Substitutions in a minibinder against a TetR family regulator

The target was a TetR family transcriptional regulator from Actinomycetes.

Target sequence: MAEPQDRKSEILDAAATLFAARGIAGTSMREIGDEVGLNAGALYHYFRSKGAIVTELVTVFLSDLLANYRSMELDRLEPRARLKAIVDVSLATGAARPDATKVYHAEFPNLRAMRDFAEARTIADEIQTIWLDAIEAGKDAGVLRKDVPSKVFHRFLRDSVWFTVYWRKPDDPYTIDELSNDCITVFLDGMAAPAR

Starting binder sequence: MTKKEELIRILKFVIEHLEIEPNVQEAAEDLEFIRDSYKKNVENGKVPESEKDDVKSAVEMMENFLAGFNPDDDDGFDEIMSFLKSALSFLQ

A model of the two together, with the target as the first chain:
């Protein structure tokens, strides 16, 4: 018999899959319940509403992501390596949890205005600060050009990294490590042929 | 928690959610899910005899409401909210 926390995780996983496939608006409490074999009494015992499921799913996803960034001791890394580490963690998260990543990426702009998302907003703001601090460190060290706003560079890099969940397949012979290296090459060095 | 108490709690949750984020289609889908779940509970003998008439009556109320309900009517949201509150009041 699954533990109560294991049951919540099963519901969140089923919901993430359905939300990623159909959107949050296109998914019902019944469809989530049917996926995990729960009637209304059982499902509402764990979550008061579809909105509560979305809130928990996004908050857990962001909490785990933030913890993974912090485990890299980013402040001890040189600026290029720091950005590489952030990209590595982000790509690994997308590969490990593609459905939750899709829900967060597609829905967070709409969700951040909602009253119940204060904790998730705080965590998302901390994550943005991690990215922006790494970019600013690169500018301060002369590794990154200063004439492009940090928020603009962040948006290009972040969106490119997270969007890979939509086109990268799990069995792709092009590995996550190769993708991470090429991502850093493109964004930090560019595609222009090296000078002679 | 008894099945009647569980049903009361769920109706409160649904009403509270819909007051914050009105959505007539979601309300109808949630009510159908609740109706089917508690109809099955009555049929499978999972409702104590002391509560069976009340829960069965609430399920019948849900069936009758849903049979005549059109979520696309101009008053659709107000109708389902009024019904949900009536069902909760009946069980209290």
């Amino acid at each position: 018999m699954a533990e109560p926390q294991d049951r919540k995780s099963e519901i969140l996983d089923a919901a993430a899959t359905l939300f990623a496939a159909r959107g949050i608006a296109g998914t019902s409490m019944r469809e989530i319940g049917d996926e995990v074999g729960l009637n209304a009494g059982a499902l509402y015992h764990y979550f008061r509403s579809k909105g509560a499921i979305v809130t928990e799913l996004v908050t857990v996803f962001l909490s785990d992501l933030l913890a993974n960034y912090r485990s890299m001791e980013l402040d001890r890394l040189e600026p290029r390596a720091r950005l590489k580490a952030i990209v590595d963690v982000s790509l690994a998260t997308g590969a490990a949890r593609p459905d939750a990543t899709k829900v967060y990426h597609a829905e967070f702009p709409n969700l951040r205005a909602m009253r119940d998302f204060a904790e998730a907003r705080t965590i998302a703001d901390e994550i943005q600060t991690i990215w922006l601090d790494a970019i600013e460190a690169g500018k301060d060290a002369g590794v990154l050009r200063k004439d492009v706003p940090s928020k603009v560079f962040h948006r290009f890099l972040r969106d490119s990294v997270w969007f890979t969940v939509y086109w990268r397949k799990p069995d792709d012979p092009y590995t996550i490590d190769e993708l991470s290296n090429d991502c850093i090459t493109v964004f930090l060095d560019g595609m222009a042929a090296p000078a002679r | 928690m008894t099945k009647k108490e569980e049903l009361i709690r769920i109706l409160k949750f649904v009403i509270e959610h819909l007051e914050i984020e009105p959505n007539v289609q979601e309300a109808a889908e949630d009510l159908e899910f609740i109706r089917d779940s508690y109809k099955k509970n009555v049929e499978n003998g999972k409702v104590p005899e002391s509560e069976k008439d009340d829960v069965k009556s609430a399920v019948e109320m849900m069936e009758n409401f849903l049979a005549g309900f059109n979520p696309d009517d101009d008053d659709g949201f107000d109708e389902i909210m009024s019904f949900l509150k009536s069902a909760l009041s009946f069980l209290q």

All structures and binding effects described here were computed, and none was measured.

Trial 1. Changing F to L at position 33, in the binder's second helix, was predicted to impair binding severely. In the starting design, F33 rested against M29, R30, N39, A40 and L43 of the target. With leucine there, the binder could no longer be placed reliably on the target. Leucine is hydrophobic too, but it is smaller and lacks a flat ring, which suggested that this patch needed a particular size and shape as well as nonpolar character. The starting design remained the incumbent.

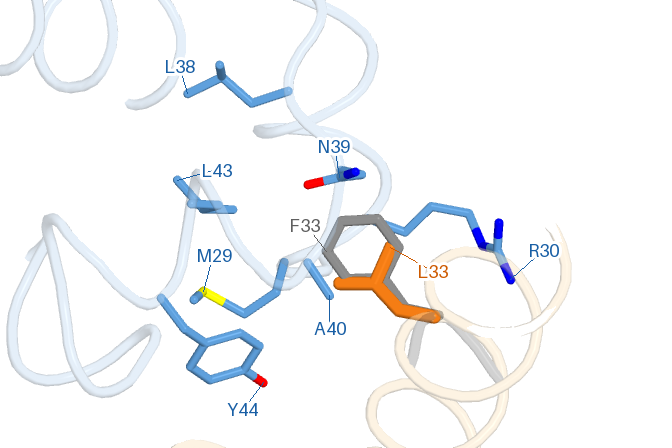
F to L at position 33, overlaid on the earlier design's pose near target M29, R30, A40 and L43, with the old side chain gray, the new one orange and target residues blue. Dashes in these pictures mark polar contacts in a single prediction; the text goes by what most predictions agree on, which may be fewer bonds.

Trial 2. Two substitutions, E to M at position 16 and F to H at position 33, together made the modelled interaction much weaker. Binder E16, in the first helix, had formed a salt bridge with target R48, which uncharged methionine cannot do. Histidine kept a ring at position 33, but a smaller and more polar one, probably less suited to the nonpolar surface of target M29 and A40. No dependable binding arrangement emerged, and the damage could not be divided between the two substitutions. Neither was kept.

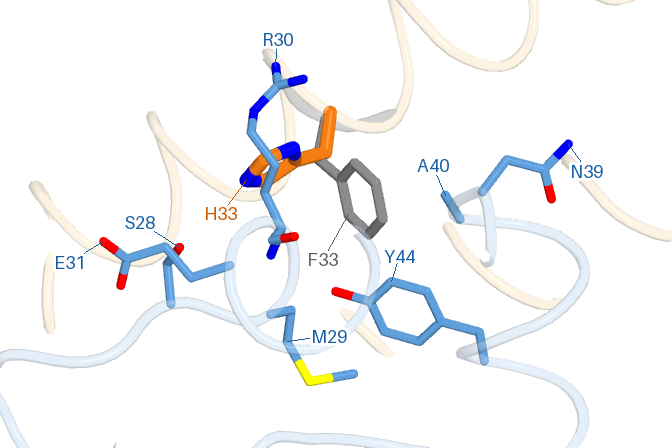
F to H at position 33, superimposed on the earlier design's pose beside target M29, R30, N39 and A40.

Trial 3. The substitution of H to Y at position 17, in the first helix, was predicted to improve binding. Histidine had lain against target S49. Tyrosine retained that contact, extended to target G51 and made a hydrogen bond to its backbone. Glycine has no side chain to shield the main chain, so a longer aromatic residue with a hydroxyl at its tip was plausibly a good match. Elsewhere, binder E26 gained a salt bridge with target K50, and binder I34 came against target Y44 while binder V14 left it. The benefit may therefore have included a small resettling of the interface. This variant became the incumbent.

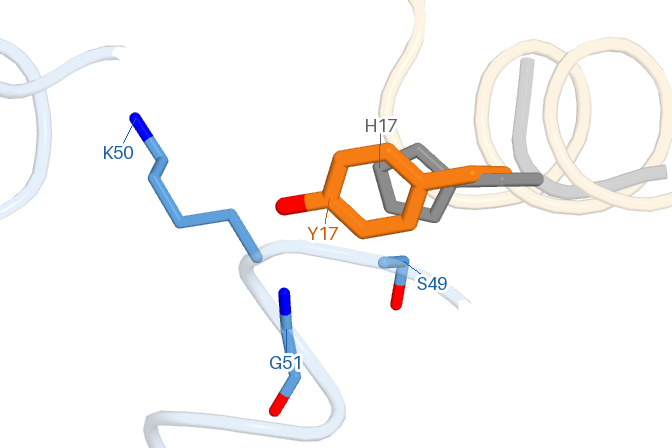
H to Y at position 17, with target S49, K50 and G51.

Trial 4. The calculation disfavored the combination of F to D at position 13 and F to W at position 33. Locally, both looked productive. Aspartate, in the first helix, stayed against target R48 as phenylalanine had and added a salt bridge to it. Tryptophan covered the patch under F33 and also reached target G33, L43 and Y44. Binder V14 returned to target Y44, but a hydrogen bond involving the backbone between binder E32 and target R30 was lost, and binder R35 moved away from the like charge of R30. The larger ring may have displaced the second helix, or aspartate may have been a poor exchange for an aromatic surface. The pair could not distinguish these explanations, and the incumbent was retained.

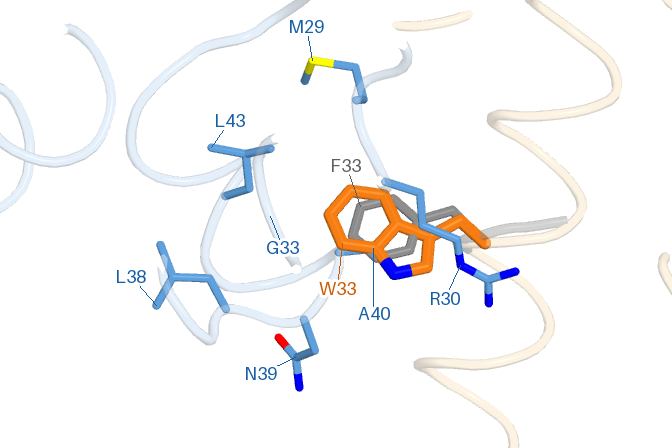
F to W at position 33, among target M29, R30, G33, N39, A40 and L43.

Trial 5. With E to S at position 29 and F to Q at position 33, both in the second helix, the modelled interaction became far weaker. Binder E29 had only grazed target S28, whereas F33 had been seated against target M29, R30, N39 and A40. The variant had no trustworthy placement from which to read new contacts. Trading a rigid hydrophobic ring for a flexible polar amide was the likelier cause, given the result with leucine, although the serine was not tested separately. Both substitutions were discarded.

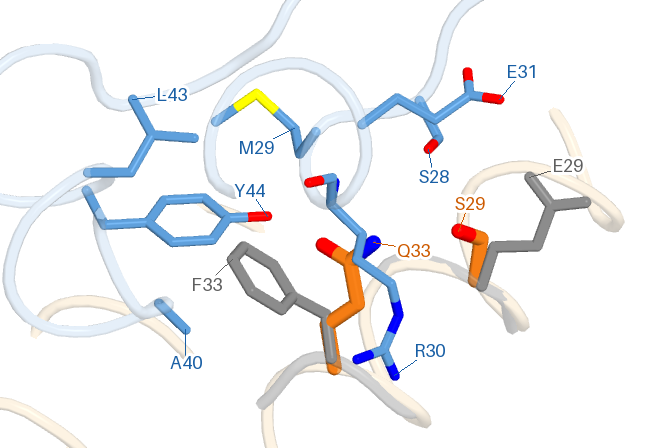
F to Q at position 33 and E to S at position 29, overlaid on the earlier design's pose near target S28, M29, R30 and A40.

Trial 6. Binding was predicted to be impaired by R to F at position 9, in the first helix. Arginine had made only glancing contact with target Y44 and H45, and phenylalanine found no stable partner despite those nearby rings. Other contacts shifted: binder E16 lost its salt bridge to target R48, binder Y17 lost its hydrogen bond to target G51, and binder I34 left target Y44. Binder V14, E29 and F33 gained contact with target Y44, S28 and L43, respectively, apparently without making up the difference. A rigid hydrophobic group at this edge seemed to disturb the way the binder sat, and R9 stayed.

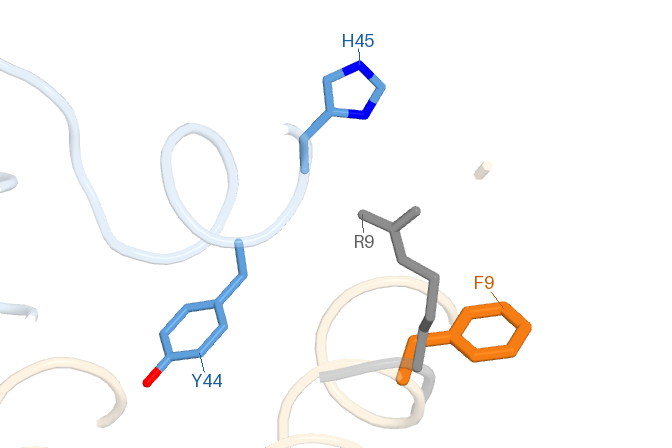
R to F at position 9, beside target Y44 and H45.

Trial 7. Changing E to Y at position 6, near the start of the first helix, was strongly disfavored by the calculation. Glutamate had fitted against target G41. Tyrosine gave up that contact and merely brushed target H45. A glycine in a helix lets a partner come close, and the bulky ring may have been unable to occupy the space that suited glutamate. Loss of the negative charge could also have mattered, although E6 had shown no salt bridge. The incumbent was unchanged.

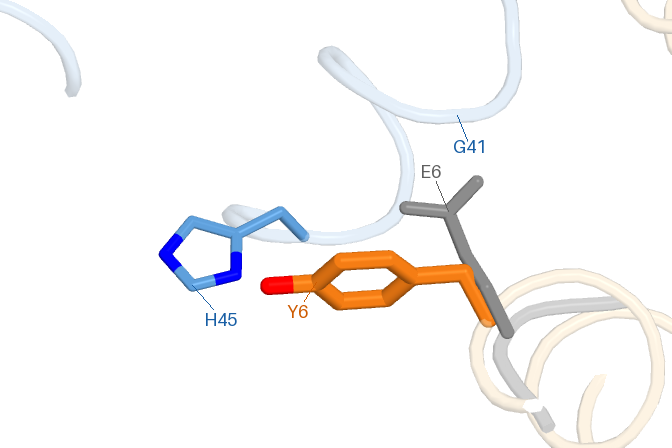
E to Y at position 6, with target G41 and H45.

Trial 8. The modelled interaction got stronger with K to L at position 46 and E to K at position 79. Position 46 lay in a binder loop and position 79 in the fourth helix, and neither had a persistent contact with the target before or after. The contacts thus did not explain the gain. The pair made the binder slightly more positive and may have affected its own fold, but neither substitution could be credited individually. Both were carried forward with Y17 in the new incumbent.

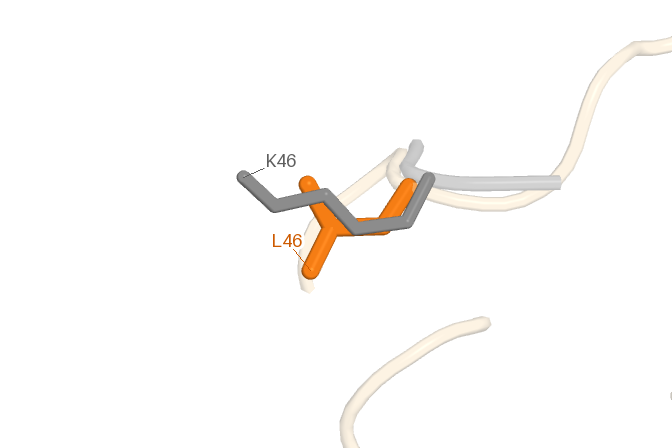
K to L at position 46, with no target residue close enough to be drawn.

Trial 9. Shortening E to D at position 16 left predicted binding essentially unchanged. Glutamate had formed a salt bridge with target R48, while aspartate, with the same charge and less reach, held no lasting contact. The bridge therefore appeared dispensable, as can happen with ion pairs that compete with surrounding water. With nothing gained, the incumbent kept E16.

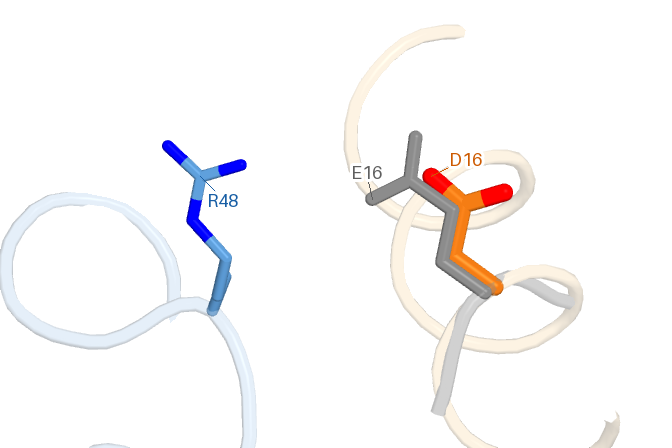
E to D at position 16, near target R48.

Trial 10. The calculation was indifferent to I to Y at position 20 combined with V to M at position 55. Isoleucine, in the first helix, had scarcely reached target R115. Tyrosine lay against target R115 and D116 and formed a hydrogen bond with D116. Position 55, in the third helix, had no regular contact with the target as either valine or methionine. The added contacts may have been worth little, or the methionine may have offset a benefit. Neither substitution was adopted.

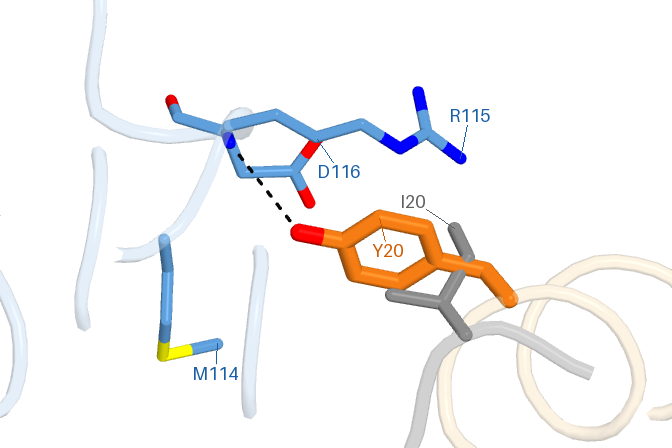
I to Y at position 20, alongside target M114, R115 and D116.

Trial 11. On its own, I to Y at position 20 also made no appreciable difference to the modelled interaction. The ring again went beyond isoleucine's marginal contact to rest on target R115 and D116, this time without the hydrogen bond. This argued against methionine having masked a gain in the previous trial. Covering these charged residues at the margin of the site apparently returned little, and I20 remained.

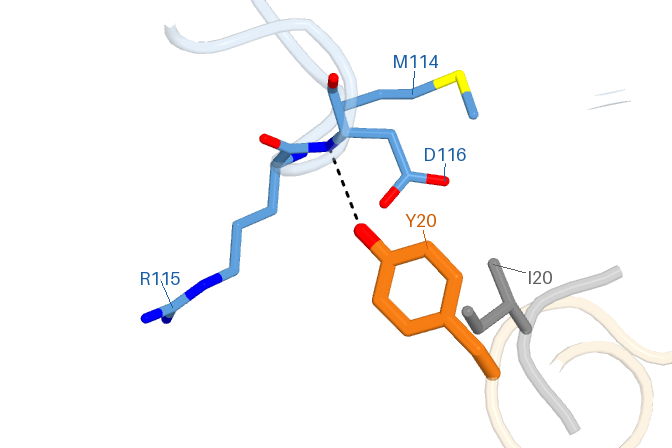
I to Y at position 20 as a single substitution, with target R115 and D116.

Trial 12. A large loss in predicted binding followed from E to I at position 26, in the second helix. Glutamate had formed a salt bridge with target K50, and isoleucine instead leaned on target S28. Binder Y17 lost both its contact and its hydrogen bond with target G51, and binder E16 lost its bridge to target R48. New contacts from binder V14 to target Y44 and from binder E29 to target S28, the latter including a hydrogen bond, evidently did not compensate. The acidic side chain may have held the binder in the orientation that let Y17 reach G51, something a branched nonpolar residue could not do. The incumbent kept E26.

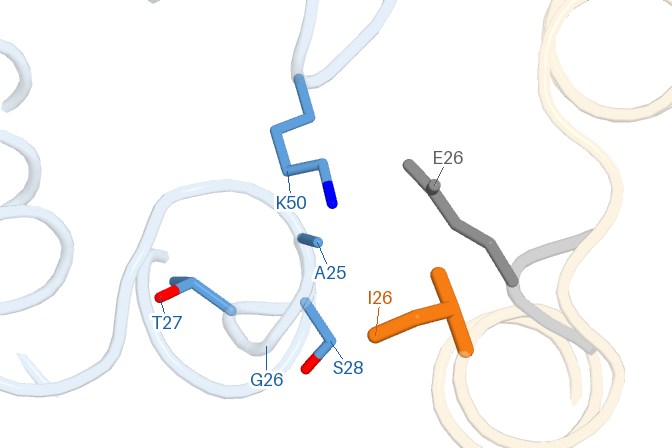
E to I at position 26, near target S28 and K50.

Trial 13. Exchanging R to K at position 9 neither strengthened nor weakened the modelled interaction noticeably. Lysine gave up arginine's faint contact with target Y44 and H45 and made no stable replacement. Since phenylalanine had also lost that contact, its loss was unlikely to explain the result in trial 6. The position seemed instead to suit a flexible, positively charged side chain. The incumbent was retained.

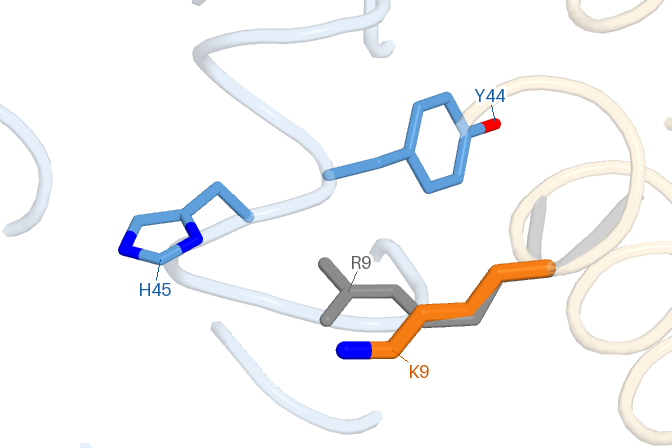
R to K at position 9, next to target Y44 and H45.

Trial 14. The substitution of I to Q at position 10, in the first helix, was predicted to impair binding drastically. Isoleucine had pressed against target Y44, and with glutamine the calculation settled on no credible complex. A branched hydrocarbon is a natural partner for a tyrosine ring, whereas an amide is costly to bury without hydrogen bonding partners. I10 thus appeared to be a hydrophobic anchor, and it was kept.

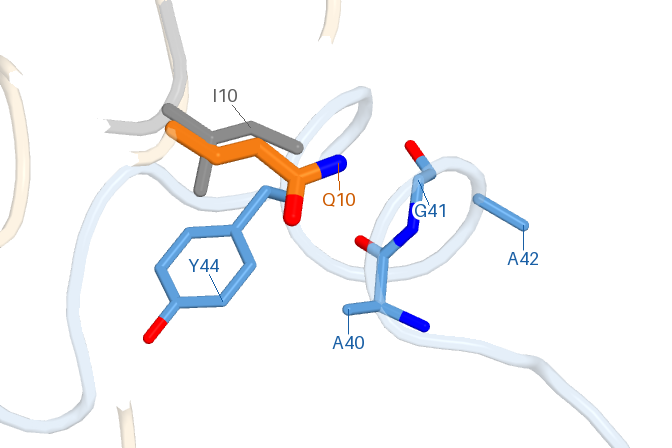
I to Q at position 10, superimposed on the earlier design's pose near target A40, G41 and Y44.

Trial 15. Predicted binding stayed about level with I to F at position 20. Like tyrosine, phenylalanine turned a slight contact with target R115 into fuller coverage of target R115 and D116. An aromatic ring, with or without a hydroxyl, thus seemed to be tolerated here but to offer no advantage. The incumbent stood.

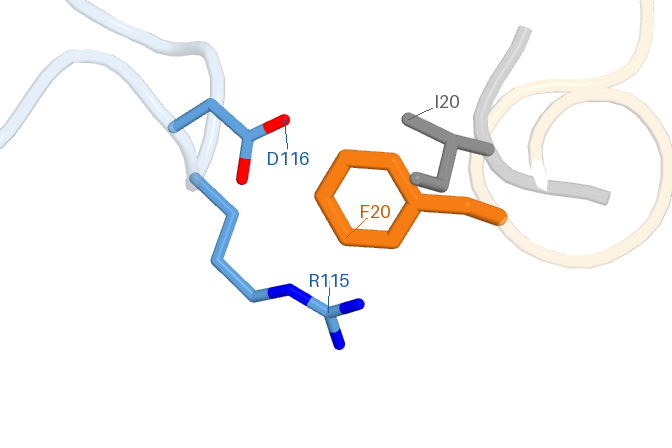
I to F at position 20, with target R115 and D116.

Trial 16. The modelled interaction weakened with F to N at position 13. Both residues lay against target R48, so the loss probably reflected the quality of that contact. A phenyl ring offers arginine a broad face for nonpolar and cation–π interactions, which a small polar side chain cannot match. This reading also fitted the aspartate in trial 4, though that variant carried another substitution. F13 was retained.

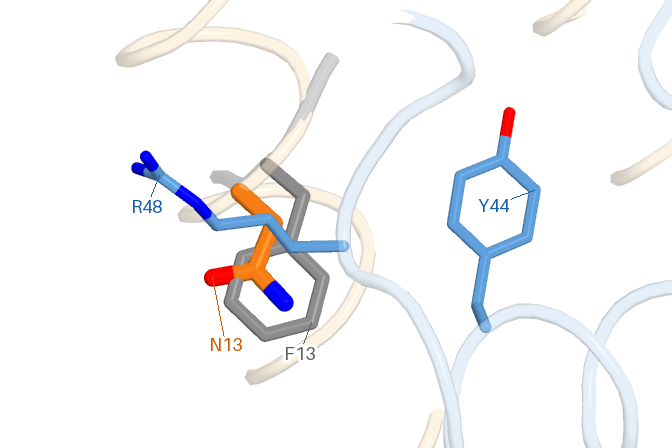
F to N at position 13, beside target Y44 and R48.

The best design overall was the incumbent from trial 8, carrying H to Y at position 17, K to L at position 46 and E to K at position 79. It was predicted to bind better than the starting design, and its interface was modelled with confidence.

Final binder sequence: MTKKEELIRILKFVIEYLEIEPNVQEAAEDLEFIRDSYKKNVENGLVPESEKDDVKSAVEMMENFLAGFNPDDDDGFDKIMSFLKSALSFLQ

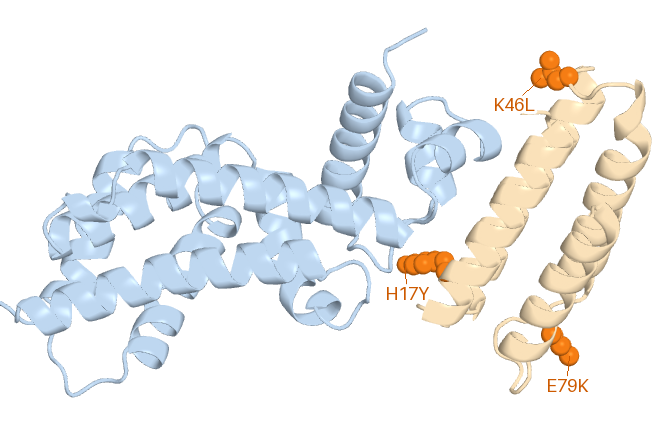
The final complex, with the target pale blue, the binder pale orange and the side chains that differ from the start shown as orange spheres.

The predictions favored a binder that met this target with its first two helices. They favored phenylalanine at binder position 33 against target M29, R30, N39 and A40, a hydrophobic residue such as isoleucine at position 10 against target Y44, and an aromatic ring at position 13 against target R48. Tyrosine was preferred at position 17, where it reached the backbone of target G51, as was glutamate at position 26 opposite target K50 and at position 6 against target G41. Binder E32 and D36 at target R30, I34 at target Y44, and S37 at target N39 and A40 completed the interface but were never varied. Away from the interface, L46 and K79 were favored as a pair, for reasons that remained unclear.

The calculations disfavored smaller or more polar residues at binder positions 10, 13 and 33, aromatic rings at positions 6 and 9, and a nonpolar replacement for E26. Tryptophan at position 33 was disfavored in the one pairing tried. Lysine at position 9, aspartate at position 16 and aromatic residues at position 20 were tolerated without predicted gain. Overall, the predictions favored preserving the hydrophobic anchors and the contacts at target K50 and G51 over adding surface toward target R115 and D116.